Designing a nanobody against a bacterial HicB family antitoxin

The surface covered by this nanobody was mostly one helix of the target, a HicB family antitoxin from a bacterial toxin-antitoxin system. The helix presented several glutamates, a tyrosine and a tryptophan, and was bordered by a loop and a strand. All structures, and all judgments of whether binding rose, fell or held, were computed rather than measured.

Target sequence: MKNSIDKYTYRIEWSEDDQCHVARCLEFPSLAAHGDTIEEALREIEYVVAESVKWMQEEGEAAPEPLGLKKFKGHLTLRIPPEKHRDLAIRCAEEGISLNRFILSRLAT

Starting nanobody: QLQLVESGGGLVQAGGSMRLSCAASRNISSALVGWHRQAPGKQRELVAKILAGMTGYADSVKGRFTISRDNTKNTVYLQMNSLKVEDTAVYYCAAEGGLLPGTYWGQGTQVTVSS

The predicted pose of the binder on its target:
């Protein structure tokens, strides 16, 4: 079974500083690769990711789960400064809504 | 074609240190680069490898050798400390990558450790 690196999330962007395309894999944030074309950059990042997964397996480590396959339940925990927490509580009371609904109304789309 | 040129070898006394360099003719920042060595009468063995920020070492050199990369110079280094007579060998640099059709090897540099 080949490694499922095809299911990882890749981004390819032009770098003016490097005068080339830079490819990154979100599941491996420290990895980057370069190419003169988008296709070359993709091939290089796929190589680096594939070899990294193989290396991790040889070491007995689990490779990251692809973000596109993760099941998100929509639950998260925020840690914020106490004064911001108080401000949110007051605003929610003024508007008559839950903290969750207030925060949702502020998320950008 | 990718060309790899090793340098930095020579004669050193046991317990000493030496740094090898592997200069590449092209960008190898995404390549899997390894240092291999071949002692007289023995098979070539992997000593150290580097891929991006990951490094690996043969058990015989762990704690004594360090592989590193300078992408601005397209160069990979092998720092060898606490050298032993058993480290005497020809050291080869090898590279492979997604845009390389195969494994490329340098010509080798001799390291001789005297007692």
């Amino acid at each position: 079974m080949k490694n499922s690196i095809d299911k990882y999330t890749y981004r390819i962007e032009w770098s003016e500083d490097d005068q080339c395309h830079v490819a990154r894999c979100l599941e491996f944030p420290s990895l980057a690769a370069h190419g003169d074309t988008i296709e070359e950059a993709l091939r290089e990042i796929e190589y680096v990711v594939a070899e990294s997964v193989k290396w991790m397996q040889e070491e007995g480590e689990a490779a990251p789960e692809p973000l596109g396959l993760k099941k998100f339940k929509g639950h998260l925990t925020l840690r914020i400064p106490p004064e911001k927490h108080r401000d949110l509580a007051i605003r929610c009371a003024e508007e008559g809504i839950s903290l969750n609904r207030f925060i949702l109304s502020r998320l950008a789309t | 074609q990718l060309q790899l040129v090793e340098s930095g070898g020579g004669l050193v006394q046991a317990g000493g240190s030496m740094r090898l360099s592997c200069a590449a003719s092209r960008n190898i920042s995404s390549a899997l680069v390894g240092w291999h060595r071949q002692a007289p009468g023995k098979q070539r063995e992997l000593v150290a490898k580097i891929l991006a920020g990951m490094t690996g070492y043969a058990d015989s050199v762990k704690g004594r050798f360090t592989i590193s990369r300078d992408n601005t110079k397209n160069t990979v280094y092998l720092q060898m400390n606490s050298l032993k007579v058993e480290d005497t060998a020809v050291y080869y640099c090898a590279a492979e990558g997604g845009l390389l059709p195969g494994t490329y090897w340098g010509q080798g540099t001799q390291v001789t450790v005297s007692s």

All three binding loops took part at the start. In CDR1, Ser30 and Leu32 lay against target Glu44 and Tyr47, respectively. In CDR2, Lys49, Leu51 and Met54 gathered around target Trp55, while the CDR3 backbone hydrogen-bonded to target Glu44 and Tyr47. Below, residues belong to the nanobody unless marked as the target's.

1. Tyrosine in place of Lys49, isoleucine in place of Glu96 and phenylalanine in place of Gly98 gave a far poorer predicted binder than the start. Lys49 had rested on target Trp55 and formed a salt bridge with target Glu58, a charge pairing that tyrosine cannot supply. The variant had no reliable modelled pose, so its new contacts were unknown.

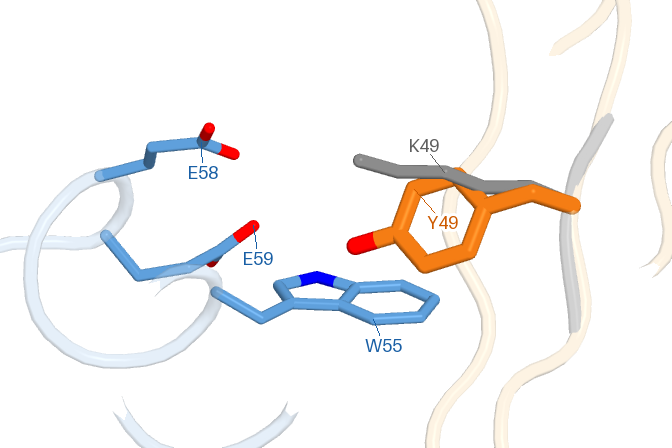
Tyrosine in place of Lys49, overlaid on the earlier pose, with the old side chain gray, the new one orange and target Trp55, Glu58 and Glu59 blue. Only one of the repeated predictions is pictured each time, with dashes for its possible hydrogen bonds; only those that persist from model to model count as bonds in the text.

2. With phenylalanine in place of Ser30 and serine in place of Ala52, predicted binding was greatly reduced from the start. Ser30 had sat against target Glu44, while Ala52 only grazed target Leu31. The ring may have been too bulky, but the complex was too uncertain to show this.

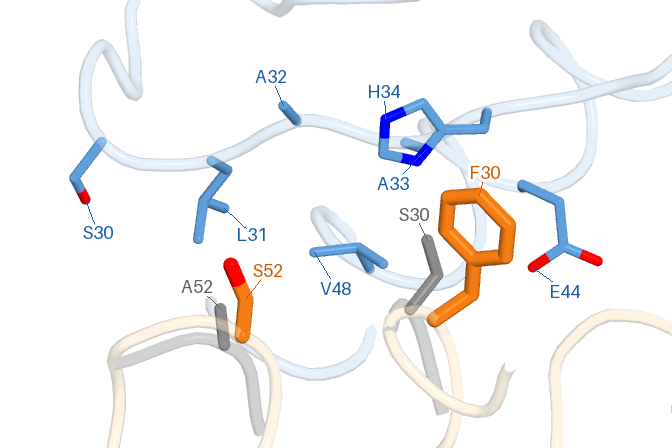
Phenylalanine in place of Ser30 and serine in place of Ala52, with target Leu31, His34 and Glu44.

3. Tryptophan in place of Thr55, asparagine in place of Gly56 and tryptophan in place of Gly98 sharply decreased predicted affinity. No dependable pose emerged. The Gly98 backbone had hydrogen-bonded to target Glu44, perhaps using a conformation that is easier for glycine. The start remained the best design so far.

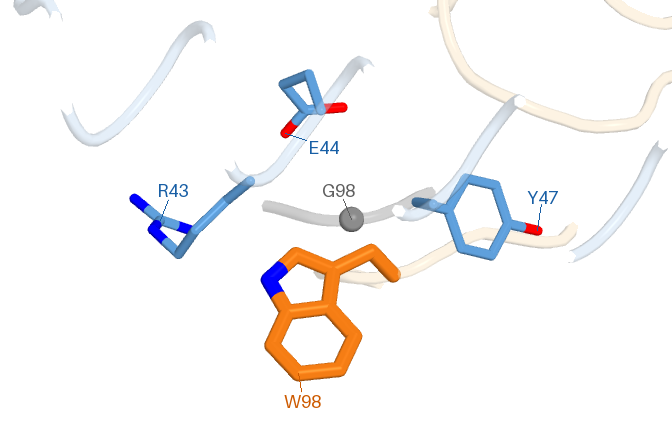
Tryptophan in place of Gly98, with target Arg43, Glu44 and Tyr47.

4. Glutamine in place of Ala52, serine in place of Gly97 and tyrosine in place of Leu99 improved predicted binding. The longer Gln52 reached target Leu31 and Val48 and hydrogen-bonded to the backbone of target Ala32. Ser97 and the unchanged Ser30 gained hydrogen bonds to target Glu44, whose carboxylate suits hydroxyl donors. Tyr99 kept leucine's contacts with that glutamate but not with target Glu40 and Arg43. All three substitutions were carried forward, their separate contributions unknown.

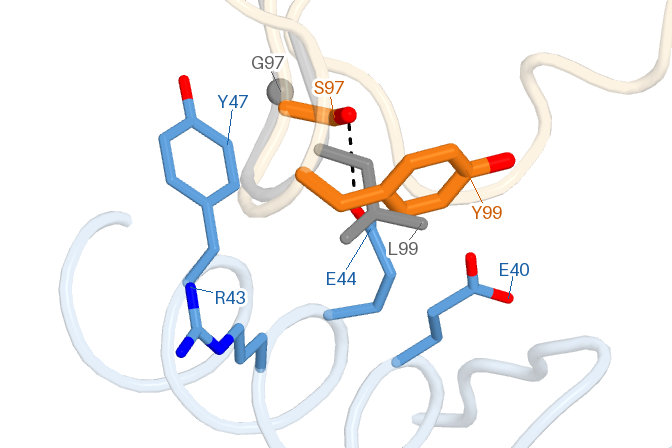
Tyrosine in place of Leu99 and serine in place of Gly97, with target Glu40, Arg43, Glu44 and Tyr47.

5. The design with asparagine in place of Ala31 and phenylalanine in place of Met54 was predicted to bind worse than design 4. Position 31 made no lasting contact in either form. Phe54 kept methionine's packing against target Ser52 and Trp55 and added target Met56, but Ser30 lost its hydrogen bond to target Glu44. Extra packing was no guarantee of improvement.

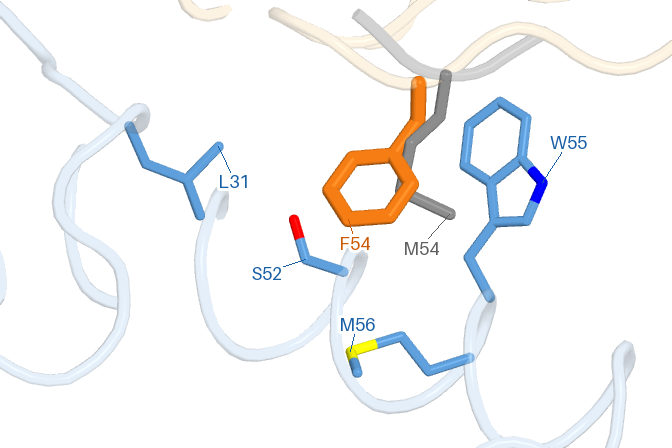
Phenylalanine in place of Met54, with target Leu31, Ser52, Trp55 and Met56.

6. Phenylalanine in place of Ser30, tyrosine in place of Ile50 and lysine in place of Ser97 greatly reduced predicted binding relative to design 4. Phe30 lay along target Ala32, Ala33 and His34, and position 50 still only brushed target Trp55. Both serine hydrogen bonds to target Glu44 disappeared, as did one from Ser29 to target His34, plausibly explaining the drop.

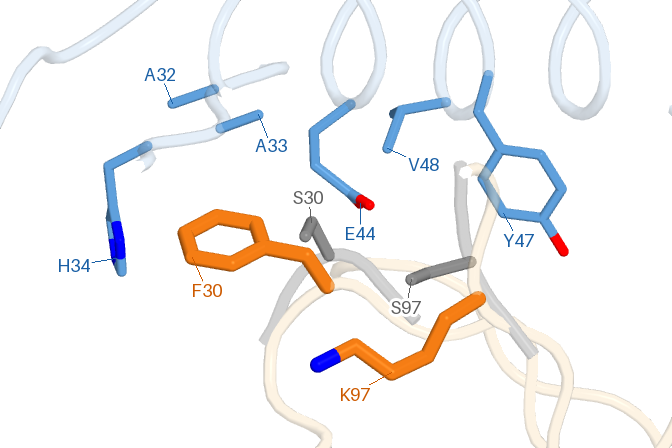
Phenylalanine in place of Ser30 and lysine in place of Ser97, with target Ala33, His34, Glu44 and Tyr47.

7. Leucine in place of Gln52 and lysine in place of Ser97 made a poorer predicted binder than design 4. Leucine preserved the packing on target Leu31 and Val48, but its side chain could not hydrogen-bond to target Ala32. Ser29 also lost its bond to target His34. Lys97 formed a salt bridge with target Glu44, which apparently did not compensate.

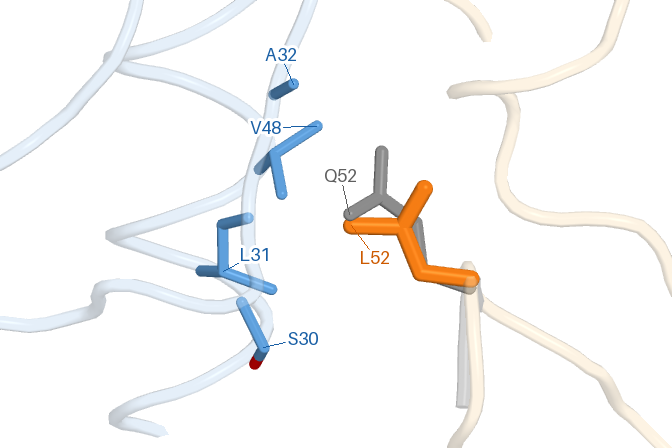
Leucine in place of Gln52, with target Leu31, Ala32 and Val48.

8. With isoleucine in place of Thr55 and serine in place of Glu96, predicted affinity increased over design 4. Position 55 stayed at the fringe of target Trp55. Glu96 had already hydrogen-bonded to target Tyr47, but Ser96 did so through both backbone and side chain. Removing a negative charge near an acidic helix may also have helped. This became the best design so far.

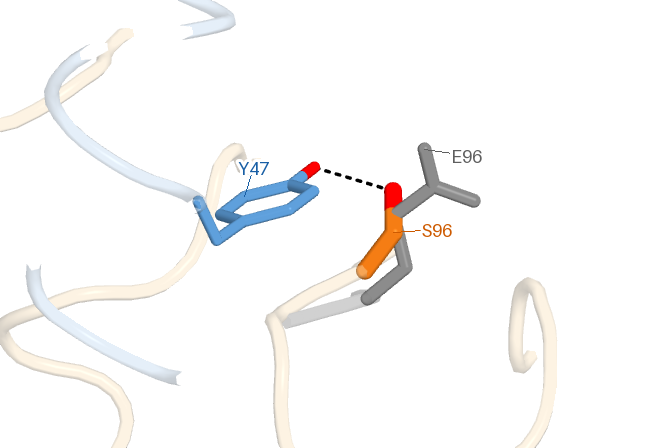
Serine in place of Glu96, with target Tyr47.

9. Leucine in place of Asn27, isoleucine in place of Leu32 and asparagine in place of Gly98 produced a much poorer predicted binder than design 8. Position 27 let go of target His34, and position 32 shifted from target Tyr47 to target Glu51. Asn98 reached target Tyr47 and the backbone of target Arg43, but positions 98 and 99 both lost backbone hydrogen bonds to target Glu44, probably a costly exchange.

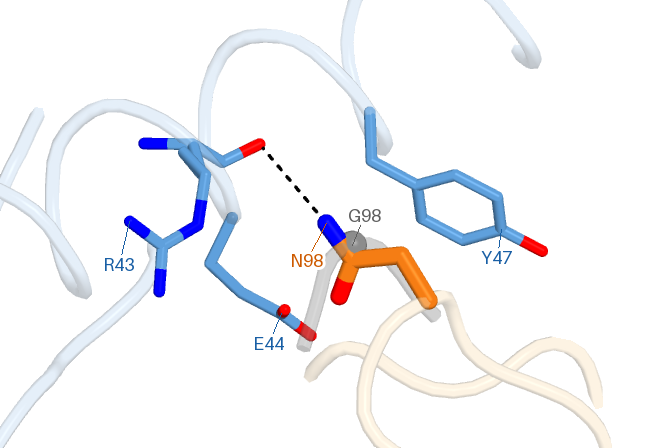
Asparagine in place of Gly98, with target Arg43, Glu44 and Tyr47.

10. Glutamate in place of Ser30, glycine in place of Leu51 and leucine in place of Ile55 steeply decreased predicted affinity from design 8. The variant could not be placed reliably. Glycine removed a side chain from the packing around target Trp55, and Glu30 may have been repelled by target Glu44, serine's former partner.

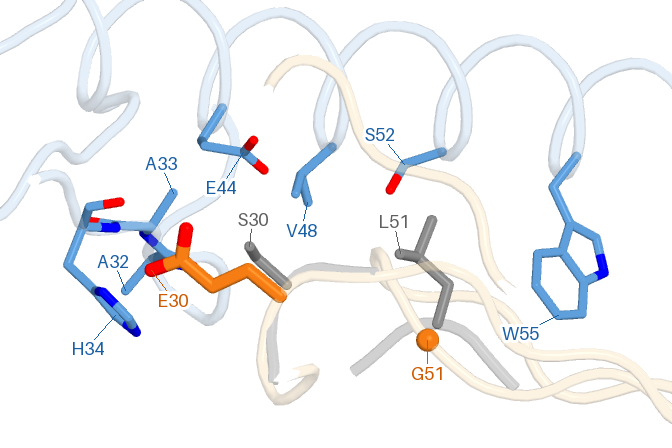
Glutamate in place of Ser30 and glycine in place of Leu51, overlaid on the earlier pose, with target Glu44, Val48 and Trp55.

11. Asparagine in place of Leu32 and phenylalanine in place of Met54 reduced predicted binding compared with design 8. Asn32 stayed against target Tyr47 and added a hydrogen bond to target Glu51, while Phe54 again reached target Met56. These gains did not explain the decline.

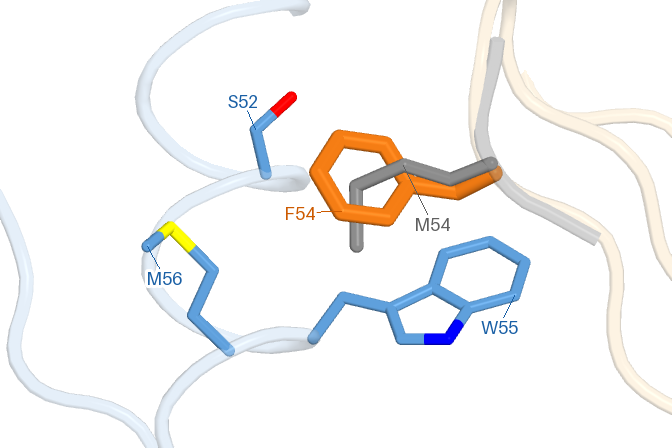
Phenylalanine in place of Met54, with target Ser52, Trp55 and Met56.

12. With asparagine in place of Ser29 and valine in place of Gln52, the nanobody was predicted to bind far worse than design 8. Position 29 lost a faint contact with target His34. The short, nonpolar Val52 retained target Leu31 but lost target Val48 and the bond to target Ala32, suggesting that glutamine's reach and amide both mattered.

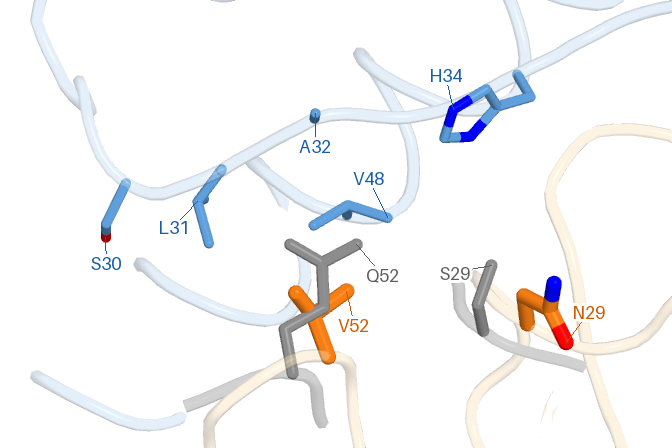
Valine in place of Gln52 and asparagine in place of Ser29, with target Leu31, Ala32, His34 and Val48.

13. Threonine in place of Gly56, alanine in place of Ser96 and glutamate in place of Gly98 left predicted binding greatly reduced from design 8. Without a trustworthy pose, the causes could only be inferred: alanine lacked the hydroxyl that had bonded to target Tyr47, and Glu98 put a negative charge where glycine had met target Glu44.

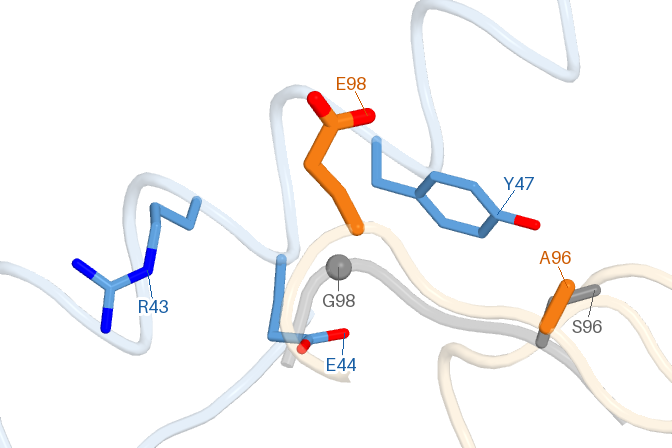
Glutamate in place of Gly98 and alanine in place of Ser96, with target Arg43, Glu44 and Tyr47.

14. Aspartate in place of Ala31 and glutamate in place of Leu100 gave a better predicted binder than design 8. Neither old residue had touched the target steadily, nor did Glu100. Asp31 sat near the like charge of target Glu44, and Ser97 lost its bond to that residue. However, Ser30 gained packing there, and Tyr99 gained a hydrogen bond to the backbone of target His34, so the benefit may have been indirect. Both substitutions were kept.

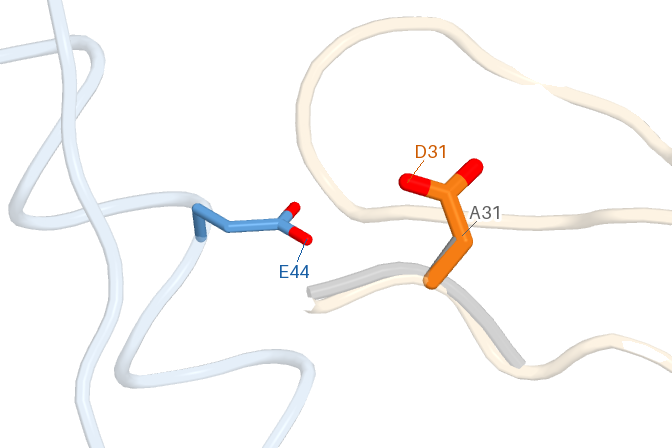
Aspartate in place of Ala31, with target Glu44.

15. Tyrosine in place of Ser29, tyrosine in place of Lys49 and methionine in place of Gln52 sharply decreased predicted affinity from design 14. The pose was uncertain, but the new side chains could reproduce neither the salt bridge to target Glu58 nor glutamine's hydrogen bond to target Ala32.

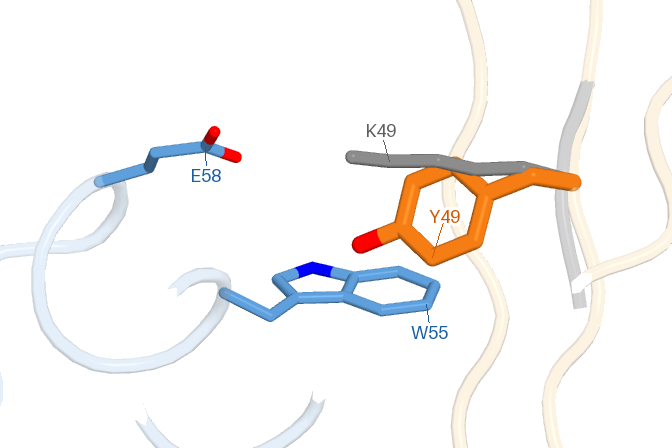
Tyrosine in place of Lys49, overlaid on the earlier pose, with target Trp55 and Glu58.

16. The design with tyrosine in place of Met54, alanine in place of Gly56 and isoleucine in place of Ser96 was predicted to bind much worse than design 14. No convincing complex was obtained. Isoleucine removed the hydroxyl that had engaged target Tyr47, and tyrosine may have fitted against target Ser52 and Trp55 less well than flexible methionine.

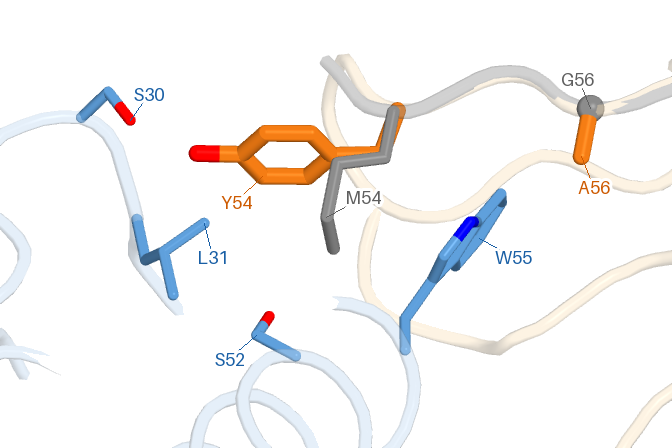
Tyrosine in place of Met54 and alanine in place of Gly56, overlaid on the earlier pose, with target Leu31, Ser52 and Trp55.

Design 14 was the best overall, with a confidently modelled interface and far better predicted binding than the start. It carried Asp31, Gln52, Ile55, Ser96, Ser97, Tyr99 and Glu100.

Final nanobody: QLQLVESGGGLVQAGGSMRLSCAASRNISSDLVGWHRQAPGKQRELVAKILQGMIGYADSVKGRFTISRDNTKNTVYLQMNSLKVEDTAVYYCAASSGYEPGTYWGQGTQVTVSS

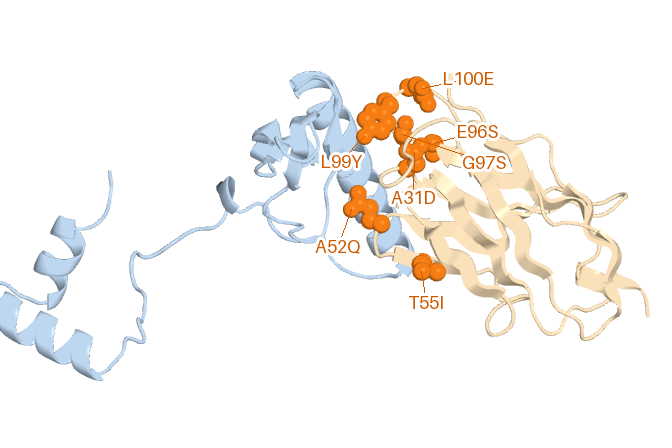
The final complex, with the target pale blue, the nanobody pale orange and the side chains that differ from the start as orange spheres.

The predictions favored small residues that hydrogen-bonded to the helix: Ser30 and Gly98 at target Glu44, and Ser96 at target Tyr47, where Leu32 also packed. Around target Trp55 they favored aliphatic packing from Leu51, Met54 and Lys49, with the lysine's charge meeting target Glu58. Beside the helix, longer polar residues reached the target backbone: Gln52 at target Ala32 and Tyr99 at target His34.

They disfavored aromatic rings at nanobody positions 30, 49 and 54, nonpolar replacements at 52 and 96, lysine at 97, and every replacement tried for Gly56 or Gly98. Because substitutions always came in groups, these were recurring patterns rather than isolated effects.